User: The target is cytochrome c from Bacteroidota: MERGAIIYKDFCNQCHRPTGKGIGRSFPPLAGSDYLMNKRTESIRGVKYGQQGEIVVNGKIYNGVMAPMGLSDQEVVDVMNYVMNSWGNEQDEIVTLEEVSSITKE

The starting binder is an antibody Fv: VH: QVQLVQSGAEVKKPGASVKVSCKASGYTFSRHMLHWVRQAPGQGLEWMGYIFPQIGNTNYAQKVQGRVTMTADTSTSTAYMDLRSLRSDDTAVYYCARNNGETGIDVWGQGTTVTVSS VL: DIVMTQTPLSLSVTPGQPASISCKSSQSLVDDYGITFLYWYLQKPGQPPQLLIYEASKRYSGVPDRFSGSGSGTDFTLKISRVEAEDVGIYYCMQYFDNPITFGQGTKVEIK

A model of the two together, with the target as the first chain:
């Protein structure tokens, strides 16, 4: 949590805000996000390798580009556990280094 | 104090390029998106795009897409806006402006006048 | 693109009297969390814009309480309860709801 919060502040906060609520239609929310919690592997891949193309978050279409952040696998673990357990989000299982390491660009 | 200091005025001919710098101080440069906004003489404000220095991620307004490159040097806390293939309607004051997550675009540079004339 | 329309485009005010500026957006600027992505700026003569109001109604640090913002959805108002000489300039509304970021045309406020 503490390490993940620092990574969030440095890399994610400007687009997704400190509250995880995003910015209008430009940047999707993470707080209460059905995509984040139900598309776990895709969410981790997005942080690790970047994301582009159309996604649906809480019934709304977002089609922006999120650049790859250059984070290590452990940093991806730390930030994903932070966002998946912040703002009322609750994950069933923690994100592990093994899980993150196994995710490929596709 | 949060401060953005821009490079000086430029006079250019059509077809040339201009590179405007924006040096930041008083905050963690890499953590904040930096927007570029221009204002033609006697006109309103027109957003050109942003850069997020931590990653180098950019987003450009469609009107300048293909002619603009925004970069950032975190070691000097300086952002750059390079506008190529200049036309007379690119004559404007160019501003850099800092985004703060809560308050939006909250601090602006002093502006850089770019004049494009034949 | 979200079109921002300001009225009036010019306003002449007696010192100490109120002023009111309208801004209308072509789309709602409110998200599912109730956050309104509407911002007001003042550009004094020869200066860059300065932030006055964020999230439609919140005053930025150091902004006098004679400035207030209100509105919801697509209709927004900036009010100055008692106009002072230092309030002269061009006022812009801005939306930060969707890219591209867009501004209103500006409202020039001057003292008569």
């Amino acid at each position: 949590m503490e390490r993940g919060a620092i990574i969030y502040k440095d890399f994610c906060n400007q687009c997704h805000r400190p509250t995880g609520k995003g910015i209008g239609r430009s940047f999707p929310p993470l707080a209460g996000s059905d995509y984040l919690m139900n598309k776990r592997t895709e969410s981790i891949r997005g942080v690790k390798y970047g994301q582009q193309g159309e996604i649906v978050v809480n019934g709304k279409i977002y089609n922006g580009v999120m650049a790859p952040m250059g984070l290590s696998d452990q940093e991806v673990v730390d930030v994903m556990n932070y966002v998946m357990n912040s703002w009322g989000n609750e994950q069933d299982e923690i994100v592990t280094l093994e899980e993150v390491s196994s995710i490929t660009k596709e | 104090q949060v401060q953005l200091v821009q490079s000086g005025a430029e006079v250019k001919k059509p077809g040339a390029s201009v590179k405007v710098s924006c040096k930041a101080s008083g905050y963690t440069f890499s953590r904040h998106m930096l927007h570029w906004v221009r204002q033609a003489p006697g006109q309103g404000l027109e957003w050109m795009g942003y850069i997020f220095p931590q990653i180098g991620n950019t987003n450009y307004a469609q009107k300048v897409q293909g002619r603009v490159t925004m970069t950032a040097d975190t070691s000097t806390s300086t952002a750059y806006m390079d506008l190529r293939s200049l036309r007379s309607d690119d004559t404007a004051v160019y501003y850099c402006a800092r985004n703060n997550g809560e308050t939006g675009i909250d601090v602006w540079g002093q502006g850089t006048t770019v004049t494009v004339s034949s | 693109d979200i079109v921002m329309t300001q009225t009036p485009l010019s306003l002449s005010v007696t010192p100490g009297q109120p002023a009111s500026i309208s801004c209308k957006s072509s789309q709602s600027l409110v998200d599912d969390y109730g956050i309104t992505f509407l911002y007001w700026y003042l550009q004094k003569p020869g200066q860059p814009p300065q932030l006055l109001i964020y999230e439609a109604s919140k005053r930025y640090s150091g902004v006098p309480d004679r400035f207030s913002g209100s509105g919801s959805g697509t209709d927004f108002t900036l009010k100055i309860s008692r106009v002072e000489a230092e309030d002269v300039g061009i006022y812009y509304c801005m939306q930060y709801f969707d890219n591209p970021i867009t501004f209103g045309q500006g409202t020039k406020v001057e003292i008569k």

Where do they meet?

Model: The heavy chain covers the target's helical stretch around Asp10, Phe11 and Gln14, while the light chain mostly meets the loop from Arg17 to Ala31. All structures and binding effects here are computed, not measured. Numbering is sequential along each chain; binder residues are marked heavy or light, and the rest are the target's. Each mutant is compared with the template, the best design so far.

User: Rate methionine in place of light Phe37, which rests against Ile23 and Gly24: helps, hurts, or neutral?

Model: It is predicted to hurt. Methionine only grazes Arg17 and Ile23, and light Ile35 loses Lys21. The flat ring probably fits this loop better than a flexible chain.

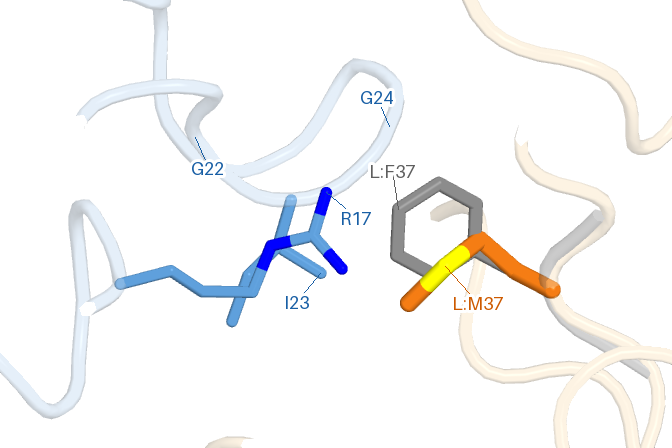
Methionine (orange) in place of light Phe37 (gray), with target Arg17, Ile23 and Gly24 in blue. Here and below, any dashes link polar atoms that lie close in one sampled model; the text follows the consensus of the predictions, so the two can differ.

User: Heavy Asn99 hydrogen-bonds to Gln14; light Tyr33 touches Lys21 and Pro29 and bonds to Ala31's backbone. True or false: glutamine and phenylalanine in their respective places would cost binding.

Model: False; predicted binding improves, and this becomes the template. Glutamine reaches Gln14's backbone, phenylalanine keeps the packing without the Ala31 bond, and light Tyr96 gains Ile23. Neither replacement can take sole credit.

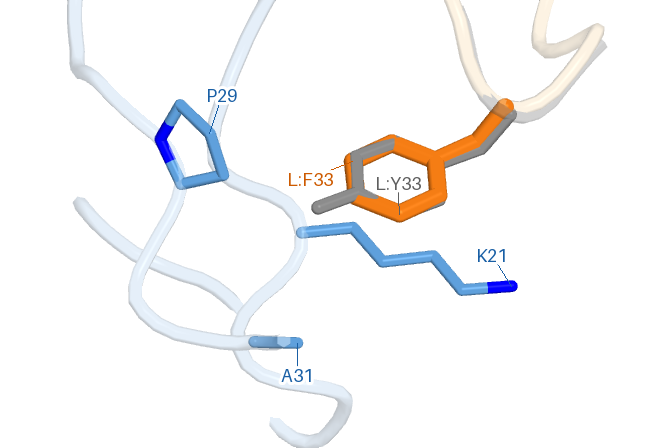
Phenylalanine in place of light Tyr33, near target Lys21, Pro29 and Ala31.

User: Take arginine in place of heavy Asn100, which grazes Gln14, tyrosine in place of light Phe37, on Ile23 and Gly24, and methionine in place of light Phe97, on Gly24 and Arg25. Favourable or unfavourable?

Model: Unfavourable, as modelled. Tyrosine adds a hydrogen bond to Gly24's backbone, but methionine loses the Arg25 packing and arginine adds no contact. Their effects cannot be separated.

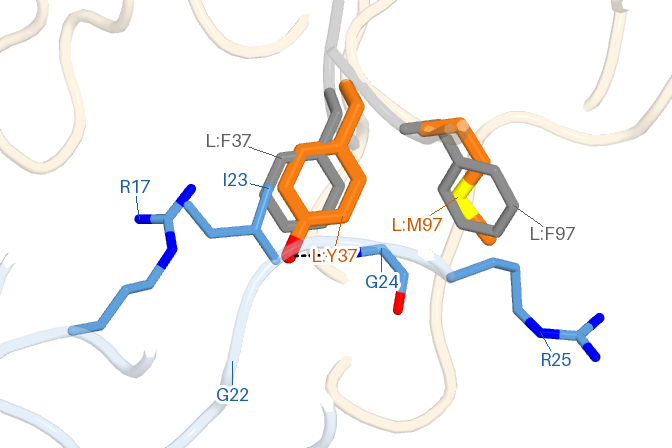
Methionine and tyrosine in place of light Phe97 and Phe37, near target Ile23, Gly24 and Arg25.

User: Estimate the effect of tyrosine in place of both heavy Glu102, which brushes Arg17, and light Phe33, against Lys21 and Pro29.

Model: It is expected to impair binding. Heavy Tyr102 meets Pro18 and light Tyr33 regains the Ala31 bond, while heavy Gln54 loses Asp10. Removing a negative charge near Arg17 may contribute.

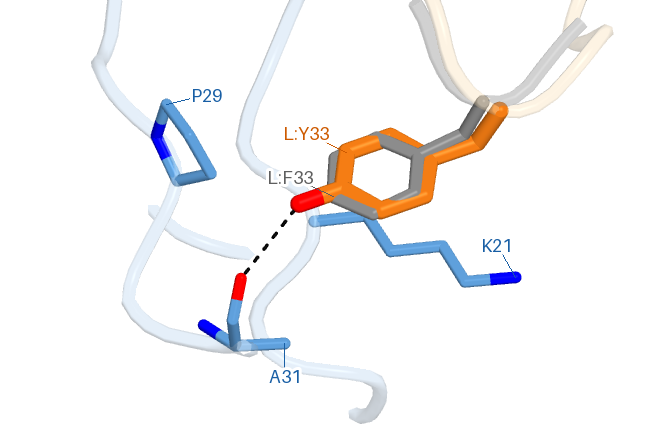
Tyrosine in place of light Phe33, near target Lys21, Pro29 and Ala31.

User: With glutamate in place of heavy Asn100, which hardly reaches Gln14, does binding go down?

Model: No, predicted binding stays level, and the template stands. Glutamate makes equally little contact, so its charge probably has little to act on.

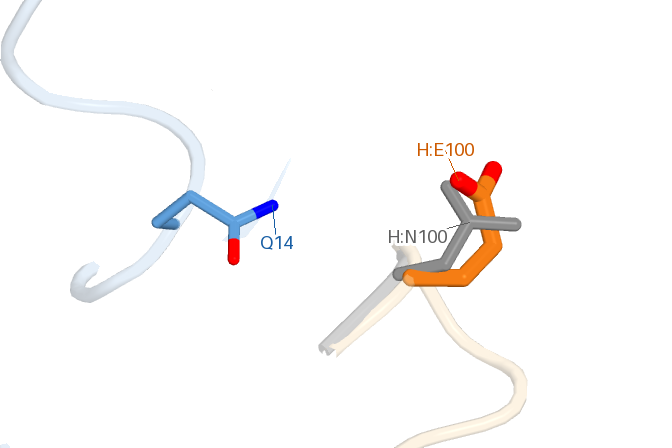
Glutamate in place of heavy Asn100, near target Gln14.

User: Light Phe97 lies against Gly24 and Arg25. Is serine in its place worth synthesizing for tighter binding?

Model: No, it is predicted to bind worse. The backbone hydrogen bond to Arg25 survives, but the ring's packing disappears, apparently with nothing to compensate.

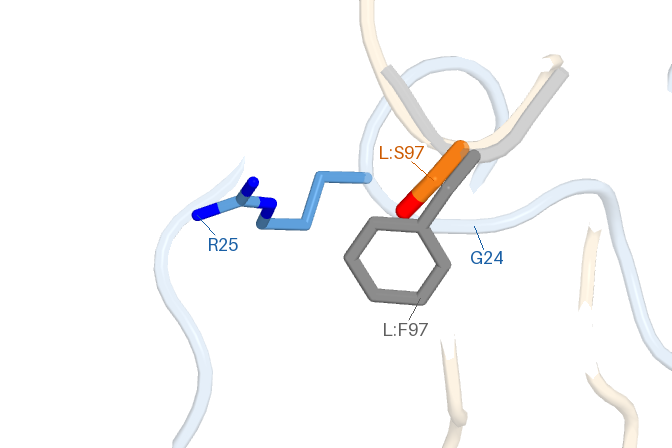
Serine in place of light Phe97, near target Gly24 and Arg25.

User: Rate leucine in place of heavy His32, which skims Gln14, with glutamate in place of light Phe33, on Lys21 and Pro29.

Model: The pair hurts predicted binding. Leucine settles against Gln14, while glutamate keeps Lys21 but loses Pro29. Aromatic rings stack well on proline, so that loss is a plausible cause.

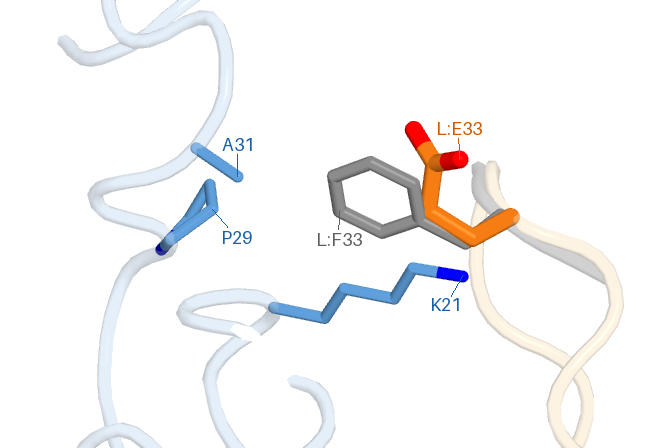
Glutamate in place of light Phe33, near target Lys21 and Pro29.

User: Light Ile35 touches Lys21, and light Glu55 forms a salt bridge with Arg17. True or false: tyrosine and glutamine in their respective places would cost binding.

Model: True, computed binding falls. Tyrosine leaves Lys21 for Arg17, and glutamine has no lasting contact. Light Asp31 now pairs with Arg17, seemingly without making up for the losses.

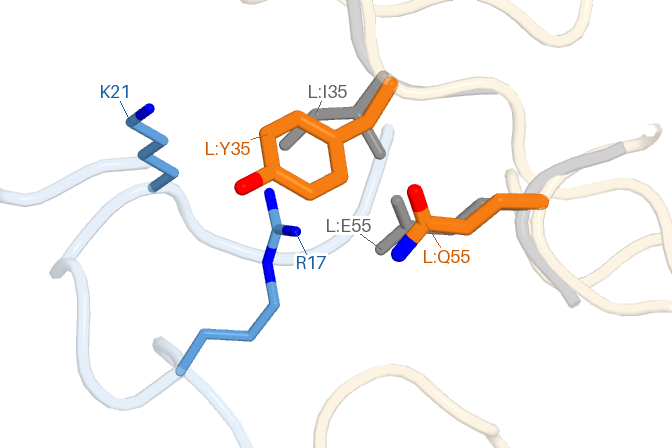
Tyrosine and glutamine in place of light Ile35 and Glu55, near target Arg17 and Lys21.

User: Consider glutamate in place of light Asp32, salt-bridged to Lys60, and phenylalanine in place of light Asp98, against Arg25. State whether that is favourable or unfavourable.

Model: Neither; the prediction is neutral, so the template stays. Glutamate touches Lys60 without the bridge, and phenylalanine still meets Arg25. Both positions may be tolerant, or the effects may cancel.

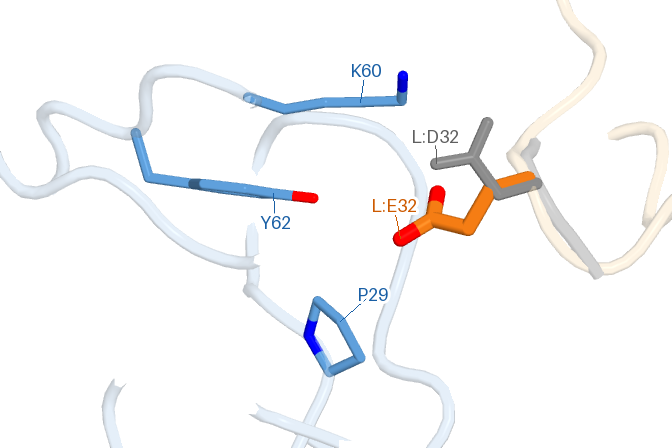
Glutamate in place of light Asp32, near target Pro29, Lys60 and Tyr62.

User: Estimate the effect of proline in place of heavy Gly101, which brushes Gln14 and Arg17, plus arginine in place of both light Phe37, on Ile23 and Gly24, and light Asp98, on Arg25.

Model: Binding is expected to suffer. Proline meets Pro18 and makes a backbone bond to Arg17, but light Arg37 sits near Arg17 and light Arg98 near Arg25. Charge repulsion probably outweighs any gain.

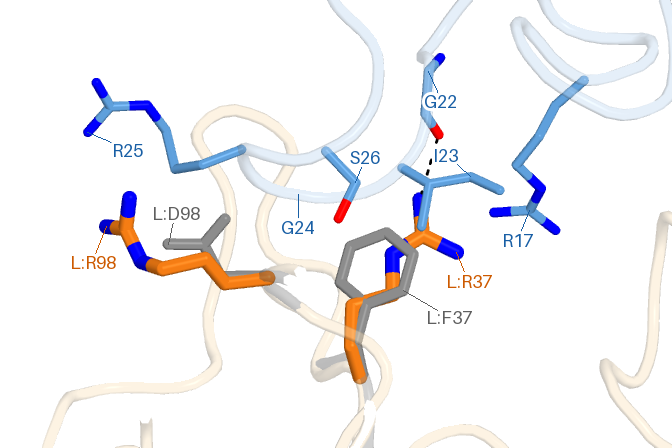
Arginine in place of light Phe37 and Asp98, near target Arg17, Ile23 and Arg25.

User: With just aspartate in place of heavy Gly101, loosely beside Gln14 and Arg17, does binding go down?

Model: No, predicted binding goes up, making this the template. Aspartate hydrogen-bonds to Asn13, rests on Pro18 and bonds to Arg17 through its backbone. It likely supplies reach that glycine lacks, with a charge that suits the nearby arginine.

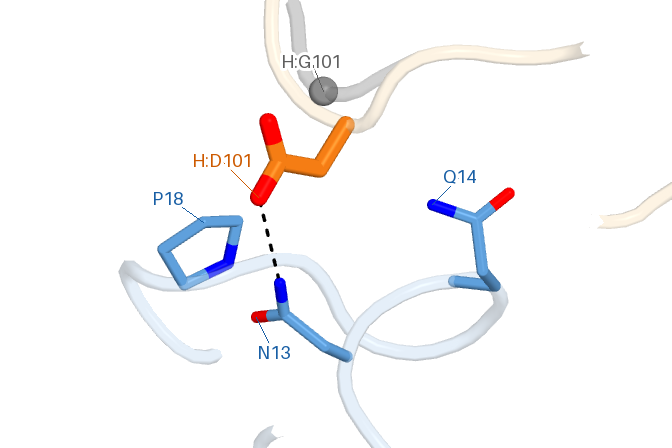
Aspartate in place of heavy Gly101, near target Asn13, Gln14 and Pro18.

User: Take phenylalanine in place of heavy His32, grazing Gln14, glutamine in place of heavy Asn57, on Ala67, and asparagine in place of light Asp98, on Arg25. Is this mutant worth synthesizing?

Model: Yes, it is predicted to bind more tightly and becomes the template. Phenylalanine presses against Gln14, glutamine hydrogen-bonds to the Val65 and Ala67 backbones, and asparagine keeps Arg25. Heavy Gln54 gains a bond to Asp10, though heavy Asp101 loses its Arg17 bond. Glutamine's extra length may help, but its share is unknown.

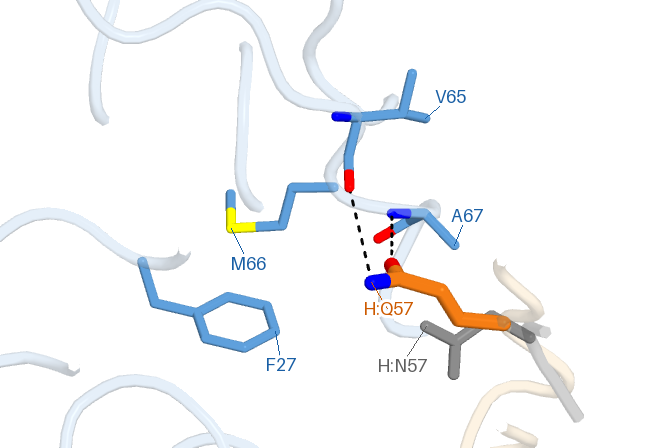
Glutamine in place of heavy Asn57, near target Val65, Met66 and Ala67.

User: Rate tryptophan in place of heavy Arg31, which lies along Lys9 and forms a salt bridge with Asp10.

Model: It hurts, by prediction. Tryptophan touches both and hydrogen-bonds to Asp10, but the charge pairing goes, as does a bond from heavy Gln99 to Gln14. Asp10 seems to prefer a positive partner.

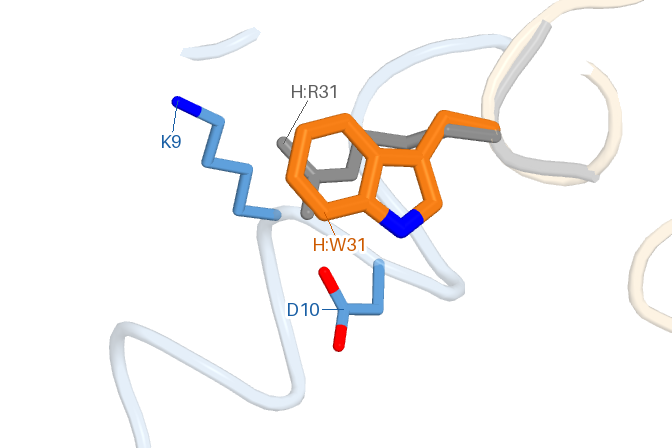
Tryptophan in place of heavy Arg31, near target Lys9 and Asp10.

User: Heavy Leu34 has no stable target contact, light Asn98 touches Arg25, and light Asn99's backbone bonds to Ser26. True or false: isoleucine, aspartate and leucine in their respective places would cost binding.

Model: False; modelled binding is retained, and the template stays. Isoleucine remains out of contact and aspartate keeps Arg25. Leucine adds packing on Ser26, and light Phe97 gains backbone bonds there, without evident net benefit.

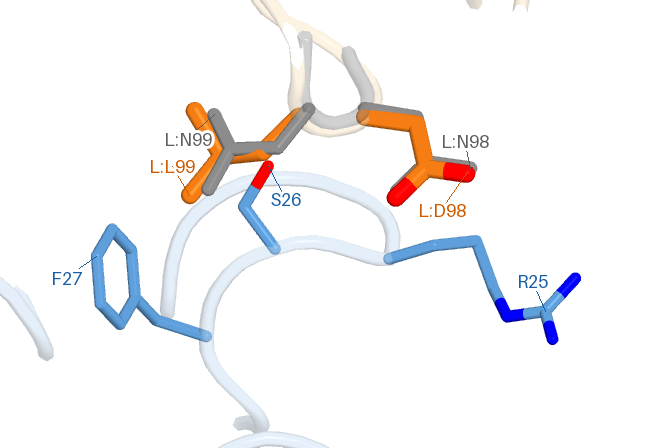
Leucine and aspartate in place of light Asn99 and Asn98, near target Arg25 and Ser26.

User: State whether aspartate in place of light Phe97, whose ring covers Gly24 and Arg25, is favourable or unfavourable.

Model: Neither; it is predicted to be neutral, and the template keeps phenylalanine. The packing goes, but the backbone now bonds to both Arg25 and Ser26. That, or negative charge near Arg25, may offer compensation that serine lacks in the earlier template.

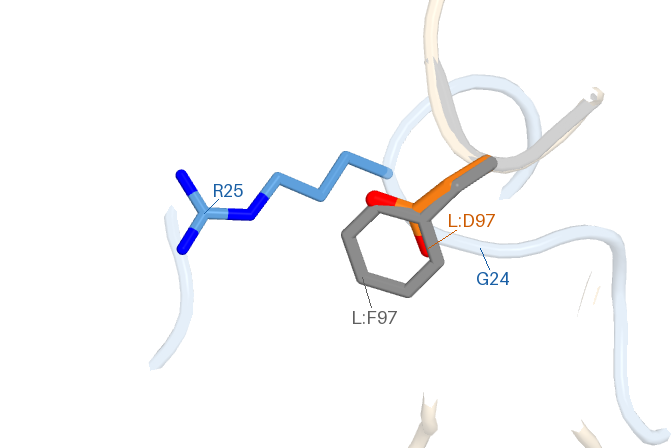
Aspartate in place of light Phe97, near target Gly24 and Arg25.

User: Estimate whether tyrosine in place of heavy Asn100, scarcely touching Gln14, improves, impairs or maintains binding.

Model: It likely impairs it, according to the prediction. Tyrosine itself hardly meets the target, yet heavy Met33, Phe52 and Gln99 each lose a contact with Gln14. Its bulk may shift the loop, at a cost that new contacts elsewhere with Gln14 and Arg17 do not repay.

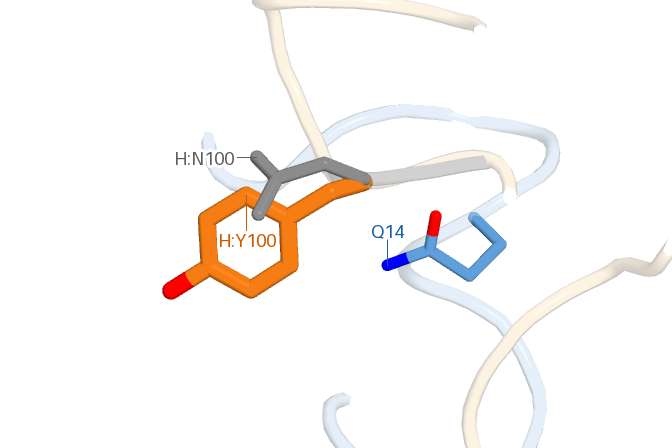
Tyrosine in place of heavy Asn100, near target Gln14.

User: Which design is best overall?

Model: The template with heavy Phe32, Gln57, Gln99 and Asp101 and light Phe33 and Asn98, predicted to bind far better than the start: VH: QVQLVQSGAEVKKPGASVKVSCKASGYTFSRFMLHWVRQAPGQGLEWMGYIFPQIGQTNYAQKVQGRVTMTADTSTSTAYMDLRSLRSDDTAVYYCARQNDETGIDVWGQGTTVTVSS VL: DIVMTQTPLSLSVTPGQPASISCKSSQSLVDDFGITFLYWYLQKPGQPPQLLIYEASKRYSGVPDRFSGSGSGTDFTLKISRVEAEDVGIYYCMQYFNNPITFGQGTKVEIK

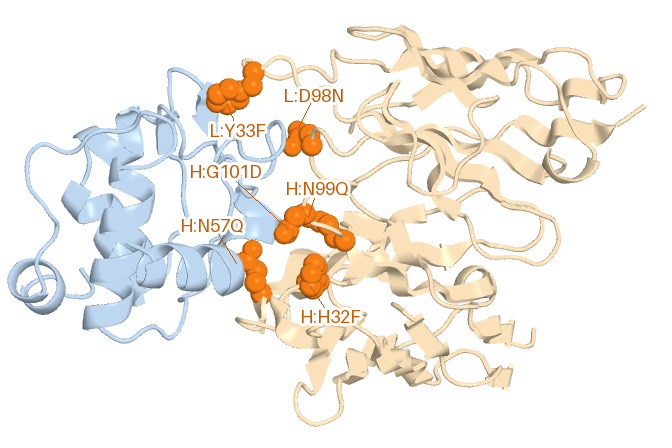
The final complex, with the target pale blue, the binder pale orange and side chains that differ from the start as orange spheres.

User: What does this target want from a binder?

Model: The predictions favor surrounding Gln14 with hydrophobic heavy Phe32, Met33 and Phe52 and hydrogen-bonding heavy Gln99 and Asp101. Single replacements support aspartate at heavy 101, arginine at heavy 31 facing Asp10, and phenylalanine at light 37 against Ile23 and Gly24.

Combined replacements suggest, less firmly, glutamine at heavy 57 for the Val65 and Ala67 backbones, phenylalanine at light 33 for Pro29, and an acid at light 55 for Arg17. Light 97 accepts phenylalanine or aspartate, and light 98 appears fairly tolerant.

The predictions disfavor serine at light 97, tyrosine at heavy 100 and, probably, positive charges facing Arg17 or Arg25.